# Study Notes: A Nanobody Against a Toxin-Binding Domain

Target, an antitoxin Xre/MbcA/ParS-like toxin-binding domain-containing protein from Neiella: MDHYKSIFELARKVLGDRRLAESWMTTKLASLNNQTPEELLKSSANGHKELEGYLSNMLDVMCGAK

Starting nanobody, numbered sequentially along the chain: QVQLVETGGGLVQPGGSLKLSCAASGSTFRLLNLGWYRQAPGKQRELVATMSANGGTKSEDSVKGRFTISRDNAKNTVYLQMNSLKPEDTAVYYCNAGHLLFPSTSYWGQGTQVTVSS

The structures here are computed rather than measured, and so are the effects, each judged by how a structure prediction model rates one interface against another.

## Step 1: Thr28→Ile + Leu101→Phe

Problem. Thr28 sits in the binder's CDR1 and Leu101 in its CDR3. One substitution trades a small hydroxyl side chain for a branched greasy one; the other trades a greasy side chain for an aromatic ring. Does the pair help the starting design?

Solution. Thr28→Ile + Leu101→Phe is a far poorer predicted binder, so the starting design remains the incumbent. There, Thr28 rests on the target's Met62, while Leu101 sits among the target's Leu15, Trp24, Tyr54 and Met58 and makes a backbone hydrogen bond to Trp24. The model finds no reliable placement for the variant, so its new contacts are unknown. Phenylalanine's bulk may be too much for a site that leucine already fills, but the two substitutions are not separated.

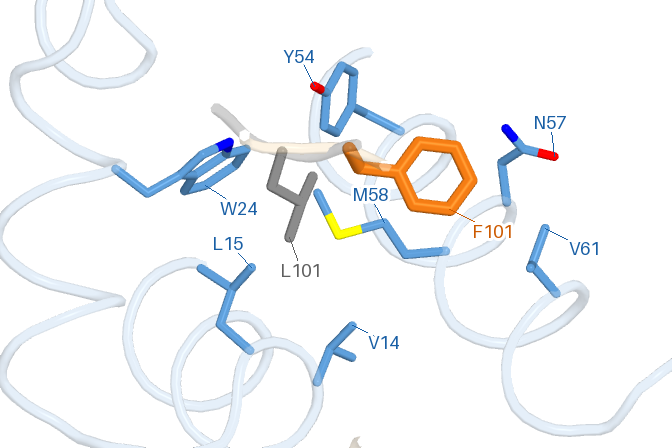
Close-up of Leu101→Phe near the target's Leu15, Trp24, Tyr54 and Met58, with the old side chain in gray, the new one in orange and the target's residues in blue. These views use one predicted model apiece and draw its polar contacts as dashes; the text goes by what most predictions agree on, which may be fewer bonds.

## Step 2: Ala53→Ile + Phe102→Tyr

Problem. Ala53 is a tiny CDR2 residue, and Phe102 is an aromatic one in CDR3. What happens when the first gains bulk and the second gains a hydroxyl group?

Solution. Ala53→Ile + Phe102→Tyr ranks far lower than the incumbent, which is unchanged. Before the substitutions, Ala53 only grazes the target's Val61, whereas Phe102 lies against Leu15, Ser23, Trp24 and Thr27. No trustworthy pose emerges for the variant. One plausible reason is that tyrosine brings a polar group into a largely greasy site, though the larger side chain at 53 could equally be at fault.

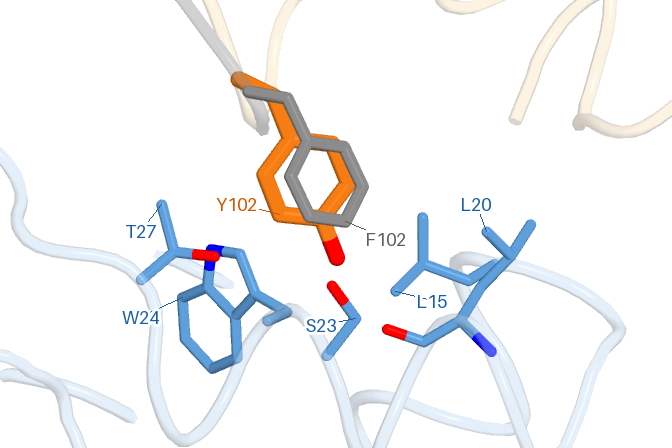
Close-up of Phe102→Tyr, the variant laid onto the earlier design's pose, with the target's Leu15, Ser23, Trp24 and Thr27.

## Step 3: Phe102→Trp

Problem. Here Phe102 in CDR3 changes alone, to the largest aromatic side chain. Is a bigger ring an advantage?

Solution. Phe102→Trp is less likely to bind, by the model, and the incumbent stays. Phenylalanine contacts the target's Leu15, Ser23, Trp24 and Thr27; where tryptophan would settle cannot be said with confidence. The likely difficulty is size, since tryptophan stays aromatic but needs more room than phenylalanine does.

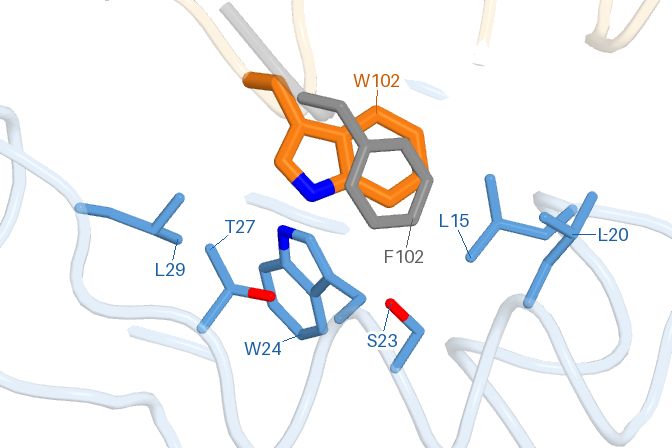
Close-up of Phe102→Trp with the target's Leu15, Leu20, Ser23, Trp24 and Leu29.

## Step 4: Arg30→Asp

Problem. Arg30, in CDR1, is long and positively charged. Aspartate is short and negatively charged. How does the interface take the reversal?

Solution. Arg30→Asp is predicted to bind more weakly, and arginine is kept. In the incumbent, the Arg30 side chain hydrogen-bonds to the backbone of the target's Met62 and also lies along that residue. The aspartate variant has no dependable pose to compare. A short, charged side chain is probably a poor partner for the greasy methionine, which would fit the result.

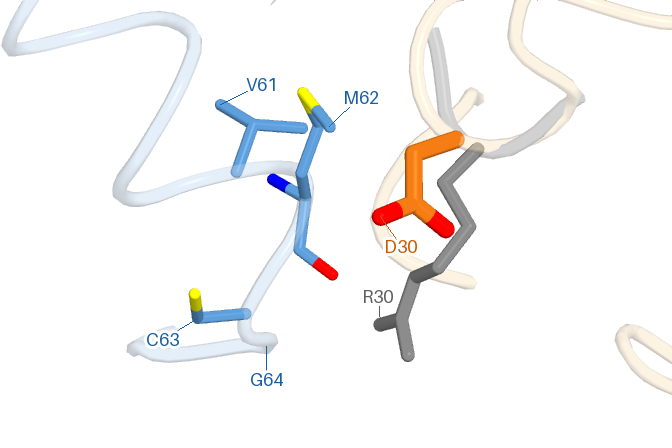
Close-up of Arg30→Asp, the variant laid onto the earlier design's pose, with the target's Val61, Met62, Cys63 and Gly64.

## Step 5: Ser27→Thr

Problem. Ser27 lies near the start of CDR1. Threonine keeps the hydroxyl group and adds one methyl. Can so small a substitution matter?

Solution. Ser27→Thr is a far better predicted binder and becomes the incumbent. Ser27 has no steady contact with the target, while the Thr27 side chain hydrogen-bonds to the backbone of the target's Leu15. Nearby, Thr28 gains a backbone-to-backbone hydrogen bond with Leu15, and Leu31 now reaches Val14. The binder's Pro103 loses its contact with the target's Leu29. The added methyl may help hold the hydroxyl in a useful place, and the gains seem to outweigh the loss.

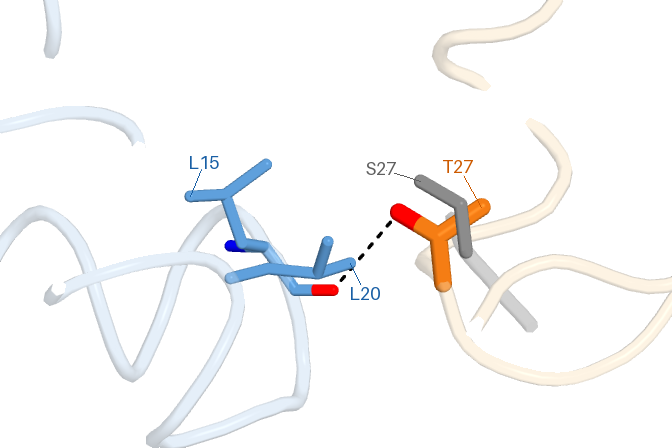
Close-up of Ser27→Thr with the target's Leu15 and Leu20.

## Step 6: Ala53→Phe

Problem. Ala53 in CDR2 comes up again, this time alone and with a large aromatic replacement. Is there something for the ring to grip?

Solution. Ala53→Phe is predicted to weaken binding by a large margin, so the Thr27 design stays the incumbent. Alanine makes only slight contact with the target's Val61, and the model offers no firm position for phenylalanine. The old contact is too small to explain much; a reasonable inference is that the spot has little room for a large side chain.

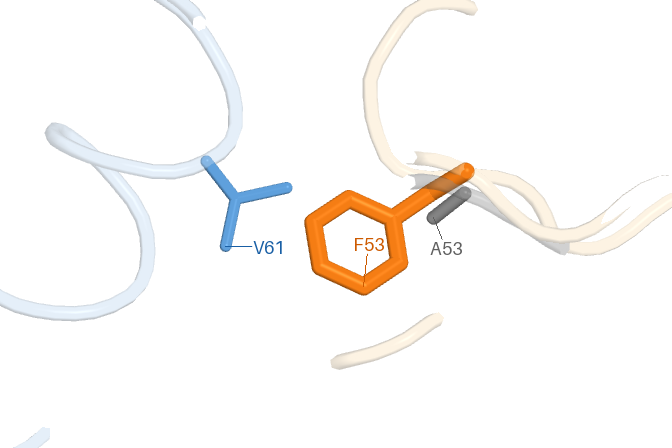
Close-up of Ala53→Phe, the variant laid onto the earlier design's pose, with the target's Val61.

## Step 7: Ala53→Phe + Leu101→Met

Problem. The same CDR2 substitution now comes with one in CDR3, where unbranched methionine replaces branched leucine. Does the company change the result?

Solution. Ala53→Phe + Leu101→Met ranks much lower than the incumbent, and neither substitution is carried forward. Leu101 starts out touching the target's Leu15, Trp24, Tyr54, Leu55 and Met58, with a backbone hydrogen bond to Trp24. The pair yields no settled pose. Since Phe53 alone does great predicted harm, it may account for much of this result, which therefore says little about Met101.

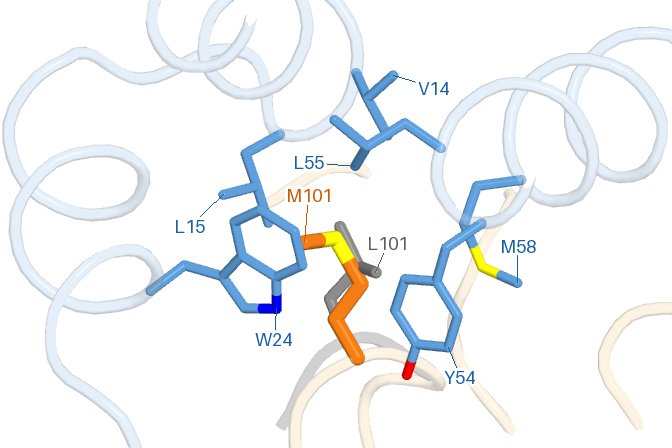
Close-up of Leu101→Met, the variant laid onto the earlier design's pose, with the target's Val14, Leu15, Trp24, Tyr54, Leu55 and Met58.

## Step 8: Phe102→Tyr

Problem. Tyrosine returns at CDR3 position 102, now on its own and in the Thr27 background. What does a single added hydroxyl do?

Solution. Phe102→Tyr is far less likely to bind, by the model, so phenylalanine stays in the incumbent. Phe102 sits against the target's Leu15, Leu20, Ser23 and Trp24; the tyrosine version cannot be placed with confidence. The ring is nearly the same, so the cost probably comes from putting a polar group where the surroundings are mostly greasy.

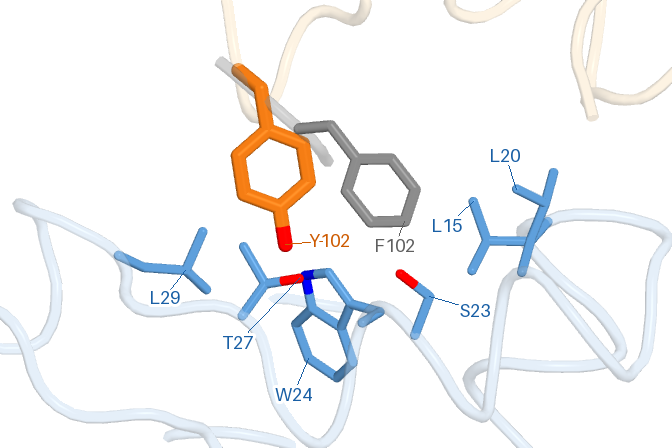
Close-up of Phe102→Tyr, the variant laid onto the earlier design's pose, with the target's Leu15, Leu20, Ser23 and Trp24.

## Step 9: Thr28→Val + Leu31→Met

Problem. Both residues are in CDR1. Valine resembles threonine in shape but lacks the hydroxyl, and methionine is a more flexible greasy side chain than leucine. Is the exchange worthwhile?

Solution. Thr28→Val + Leu31→Met is predicted to bind far more weakly, and the incumbent holds. Thr28's side chain hydrogen-bonds to the backbone of the target's Val14 and Leu15; Val28 loses those bonds but keeps the backbone-to-backbone one with Leu15 and its contact with Met62. Met31 keeps Met58 and Met62 but gives up Val14 and Val61. New contacts from the binder's His99 to Val14 and Leu15 do not make up for this. The missing hydroxyl is a likely contributor, though the pair leaves each share unknown.

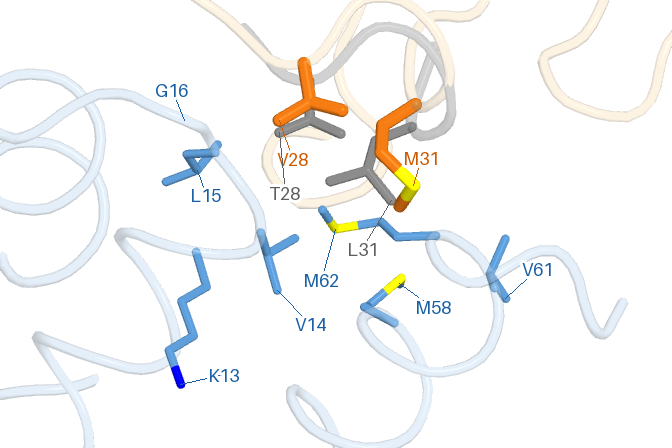
Close-up of Thr28→Val + Leu31→Met with the target's Val14, Leu15, Met58, Val61 and Met62.

## Step 10: Asn54→Asp + Leu101→Met

Problem. Met101 reappears in CDR3, paired with a CDR2 substitution that gives Asn54 a negative charge. How does this pair fare?

Solution. Asn54→Asp + Leu101→Met is a better predicted binder, and both substitutions enter the incumbent. Position 54 has no steady target contact before or after. Met101 gains the target's Val14, keeps Leu15, Trp24, Tyr54 and Met58, and gives up Leu55 along with the backbone hydrogen bond to Trp24. Methionine's flexibility may suit this greasy site, but this step alone cannot divide the credit.

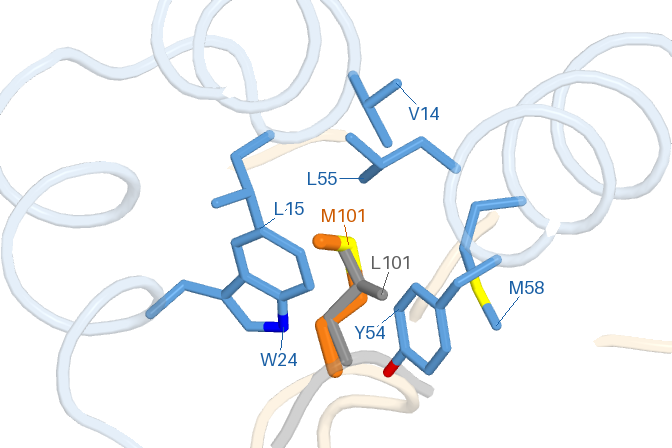
Close-up of Leu101→Met with the target's Val14, Leu15, Trp24, Tyr54, Leu55 and Met58.

## Step 11: Leu31→Phe + Met101→Leu

Problem. In CDR1, Leu31 becomes an aromatic residue, while in CDR3 position 101 goes back to leucine. Does the new combination suit the target?

Solution. Leu31→Phe + Met101→Leu ranks far below the incumbent, which keeps Leu31 and Met101. Leu31 touches the target's Val14, Met58, Val61 and Met62, and Met101 touches Val14, Leu15, Trp24, Tyr54 and Met58. No convincing pose is available for the variant. Phenylalanine's extra size may disturb a site that leucine fits, but the reversal at 101 could share the blame.

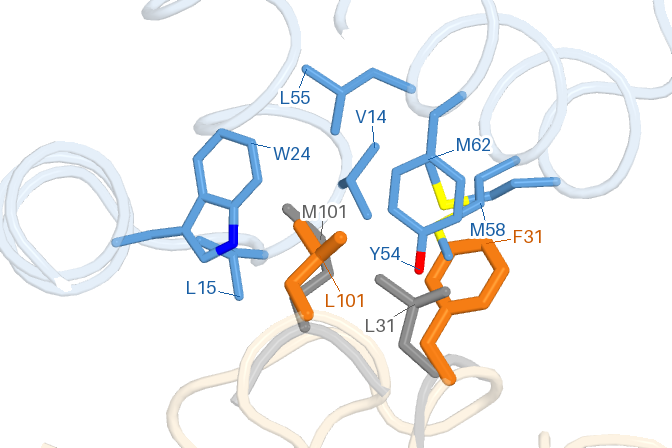
Close-up of Leu31→Phe + Met101→Leu with the target's Val14, Leu15, Trp24, Tyr54, Met58 and Met62.

## Step 12: Leu31→Ser + Pro103→Val

Problem. Leu31 in CDR1 now becomes small and polar, and Pro103 in CDR3 becomes valine. Can the interface spare the leucine?

Solution. Leu31→Ser + Pro103→Val is predicted to weaken binding greatly, so neither is kept. Leu31 has four greasy target partners, Val14, Met58, Val61 and Met62, while Pro103 has only a faint contact with Leu29. The variant's own contacts cannot be read reliably. Serine would offer those partners little greasy surface, which is the likelier source of trouble, though valine's part is not isolated.

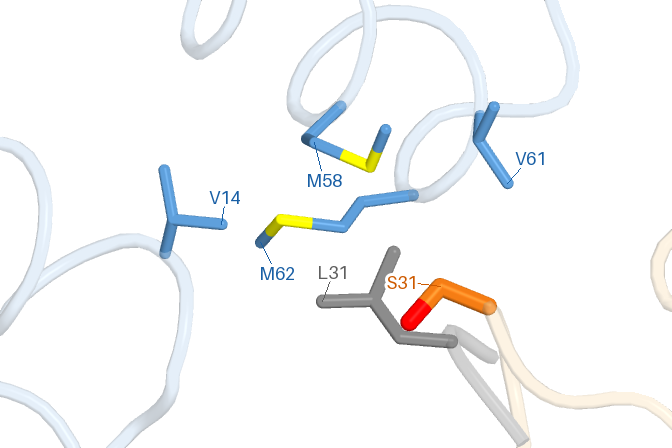
Close-up of Leu31→Ser, the variant laid onto the earlier design's pose, with the target's Val14, Met58, Val61 and Met62.

## Step 13: Arg30→Asn

Problem. Arg30 in CDR1 is tested again, with asparagine: shorter, uncharged and still polar. Is losing the charge enough to help?

Solution. Arg30→Asn is a far poorer predicted binder, and arginine stays in the incumbent. Surprisingly, the contacts look no worse. Arg30 now only lies along the target's Met62, whereas Asn30 does that and also hydrogen-bonds to Met62's backbone. The listed contacts therefore do not explain the drop; perhaps a short polar side chain covers the methionine less well.

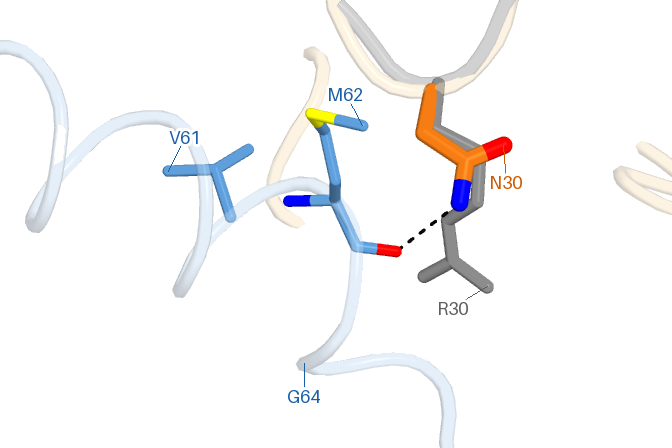
Close-up of Arg30→Asn with the target's Val61, Met62 and Gly64.

## Step 14: Arg30→Met + Gly56→Ser

Problem. CDR1 position 30 now receives a long, uncharged, greasy side chain, and Gly56 in CDR2 gains a small hydroxyl one. What is the combined effect?

Solution. Arg30→Met + Gly56→Ser is more likely to bind, by the model, and both substitutions join the incumbent. Residue 30 rests on the target's Met62 before and after, while residue 56 has no steady target contact in either design. Greasy methionine against greasy methionine is a sensible match, but Ser56 may also contribute.

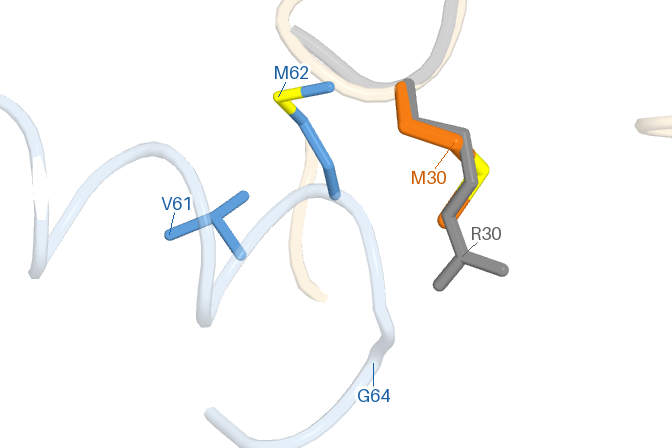
Close-up of Arg30→Met with the target's Val61, Met62 and Gly64.

## Step 15: Thr28→Pro + His99→Ile

Problem. Thr28 in CDR1 becomes proline, which has no hydroxyl, and His99 in CDR3 becomes a greasy isoleucine. Do the two make a better surface?

Solution. Thr28→Pro + His99→Ile is predicted to bind far more weakly, leaving the incumbent in place. Pro28 still touches the target's Met62 but loses every hydrogen bond Thr28 makes to Val14 and Leu15. Ile99 gains Leu20, where His99 merely brushes Leu15. Elsewhere, Leu31 loses Val61 and Pro103 loses Leu29. The lost hydrogen bonds are a probable cause, with isoleucine's effect unresolved.

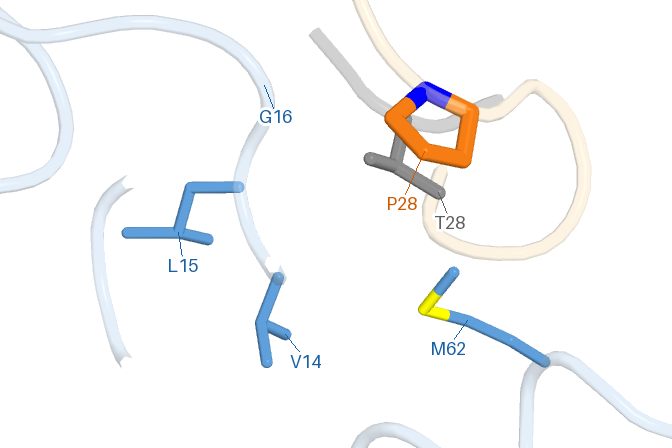
Close-up of Thr28→Pro with the target's Val14, Leu15, Gly16 and Met62.

## Step 16: Gly26→His

Problem. Gly26, at the start of CDR1, has no side chain. Histidine adds a sizeable ring beside the target's acidic Asp17. Does it find a partner?

Solution. Gly26→His ranks far lower than the incumbent, and glycine stays. Both residues make only marginal contact with the target's Asp17 and Leu20, so the ring earns nothing new. Meanwhile Thr27 loses its hydrogen bond to the backbone of Leu15, and Pro103 loses Leu29. Histidine's bulk probably disturbs its neighbor, Thr27.

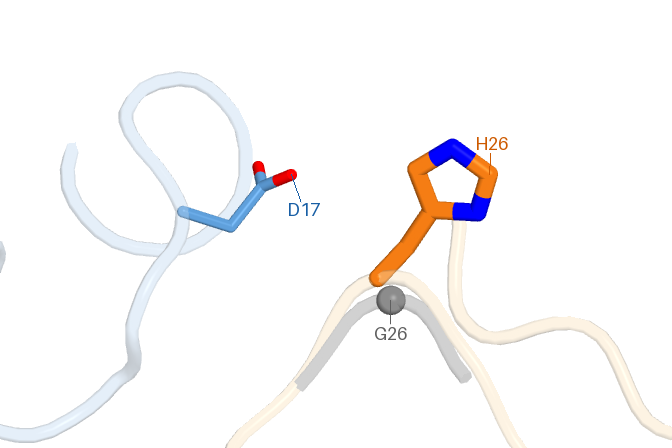
Close-up of Gly26→His with the target's Asp17.

## Step 17: Met101→Leu

Problem. CDR3 position 101 returns to leucine, with nothing else altered. Does the incumbent depend on its methionine?

Solution. Met101→Leu is a poorer predicted binder, so methionine stays. Leu101 regains the target's Leu55 and the backbone hydrogen bond to Trp24, but it loses Val14, and the binder's Leu31 loses Val61. That hydrogen bond evidently does not decide the ranking; methionine's more flexible side chain may simply suit the site better.

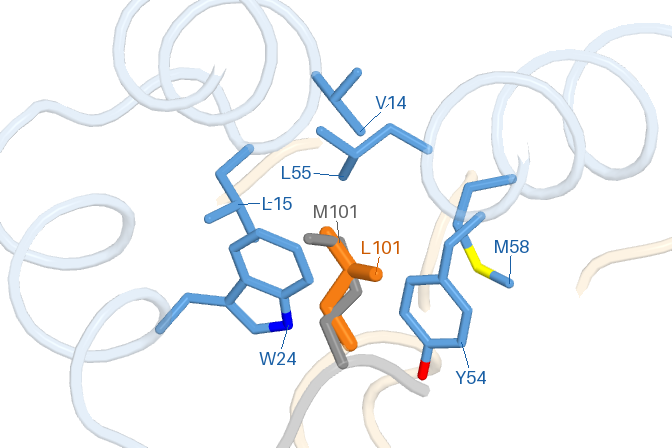
Close-up of Met101→Leu with the target's Val14, Leu15, Trp24, Tyr54, Leu55 and Met58.

## The Final Design

The overall best is the incumbent after these steps, carrying Ser27→Thr, Arg30→Met, Asn54→Asp, Gly56→Ser and Leu101→Met. It is predicted to bind far more tightly than the starting design, and its modelled interface is confident.

Final nanobody: QVQLVETGGGLVQPGGSLKLSCAASGTTFMLLNLGWYRQAPGKQRELVATMSADGSTKSEDSVKGRFTISRDNAKNTVYLQMNSLKPEDTAVYYCNAGHLMFPSTSYWGQGTQVTVSS

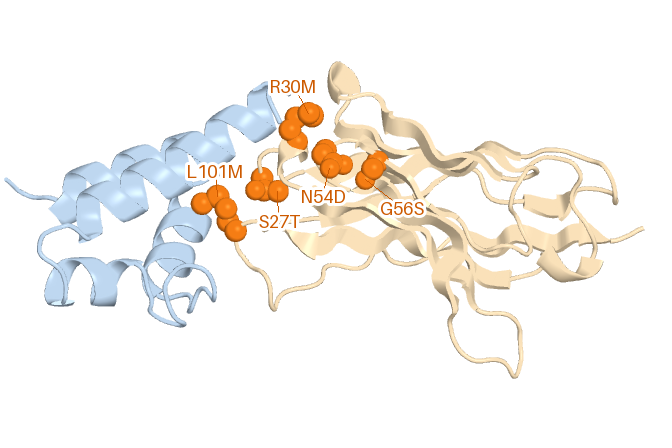
The whole final complex, with the target in pale blue, the binder in pale orange and the side chains that differ from the start as orange spheres.

## What This Target Wants From a Binder

The predictions favor a mostly greasy surface from CDR1 and CDR3, with a few well-placed hydrogen bonds at its edge. Position 27 wants threonine, whose side chain bonds to the backbone of the target's Leu15. Position 28 also seems to want threonine, for its bonds to Val14 and Leu15, although every replacement there came with another substitution.

At position 30, a long side chain over the target's Met62 does best: asparagine and aspartate both rank lower, while methionine ranks higher alongside Ser56. Leucine at 31 looks valuable against Val14, Met58, Val61 and Met62, but its replacements were never tried alone.

In CDR3, methionine at 101 is favored over leucine in the final background, among Val14, Leu15, Trp24, Tyr54 and Met58. Phenylalanine at 102 is the firmest requirement, since tyrosine and tryptophan each rank lower on their own.

What to avoid is bulk at positions 26 and 53, an added hydroxyl at 102, and short polar side chains facing Met62. The separate contributions of Asp54 and Ser56 remain open, as neither touches the target steadily and neither was tested alone.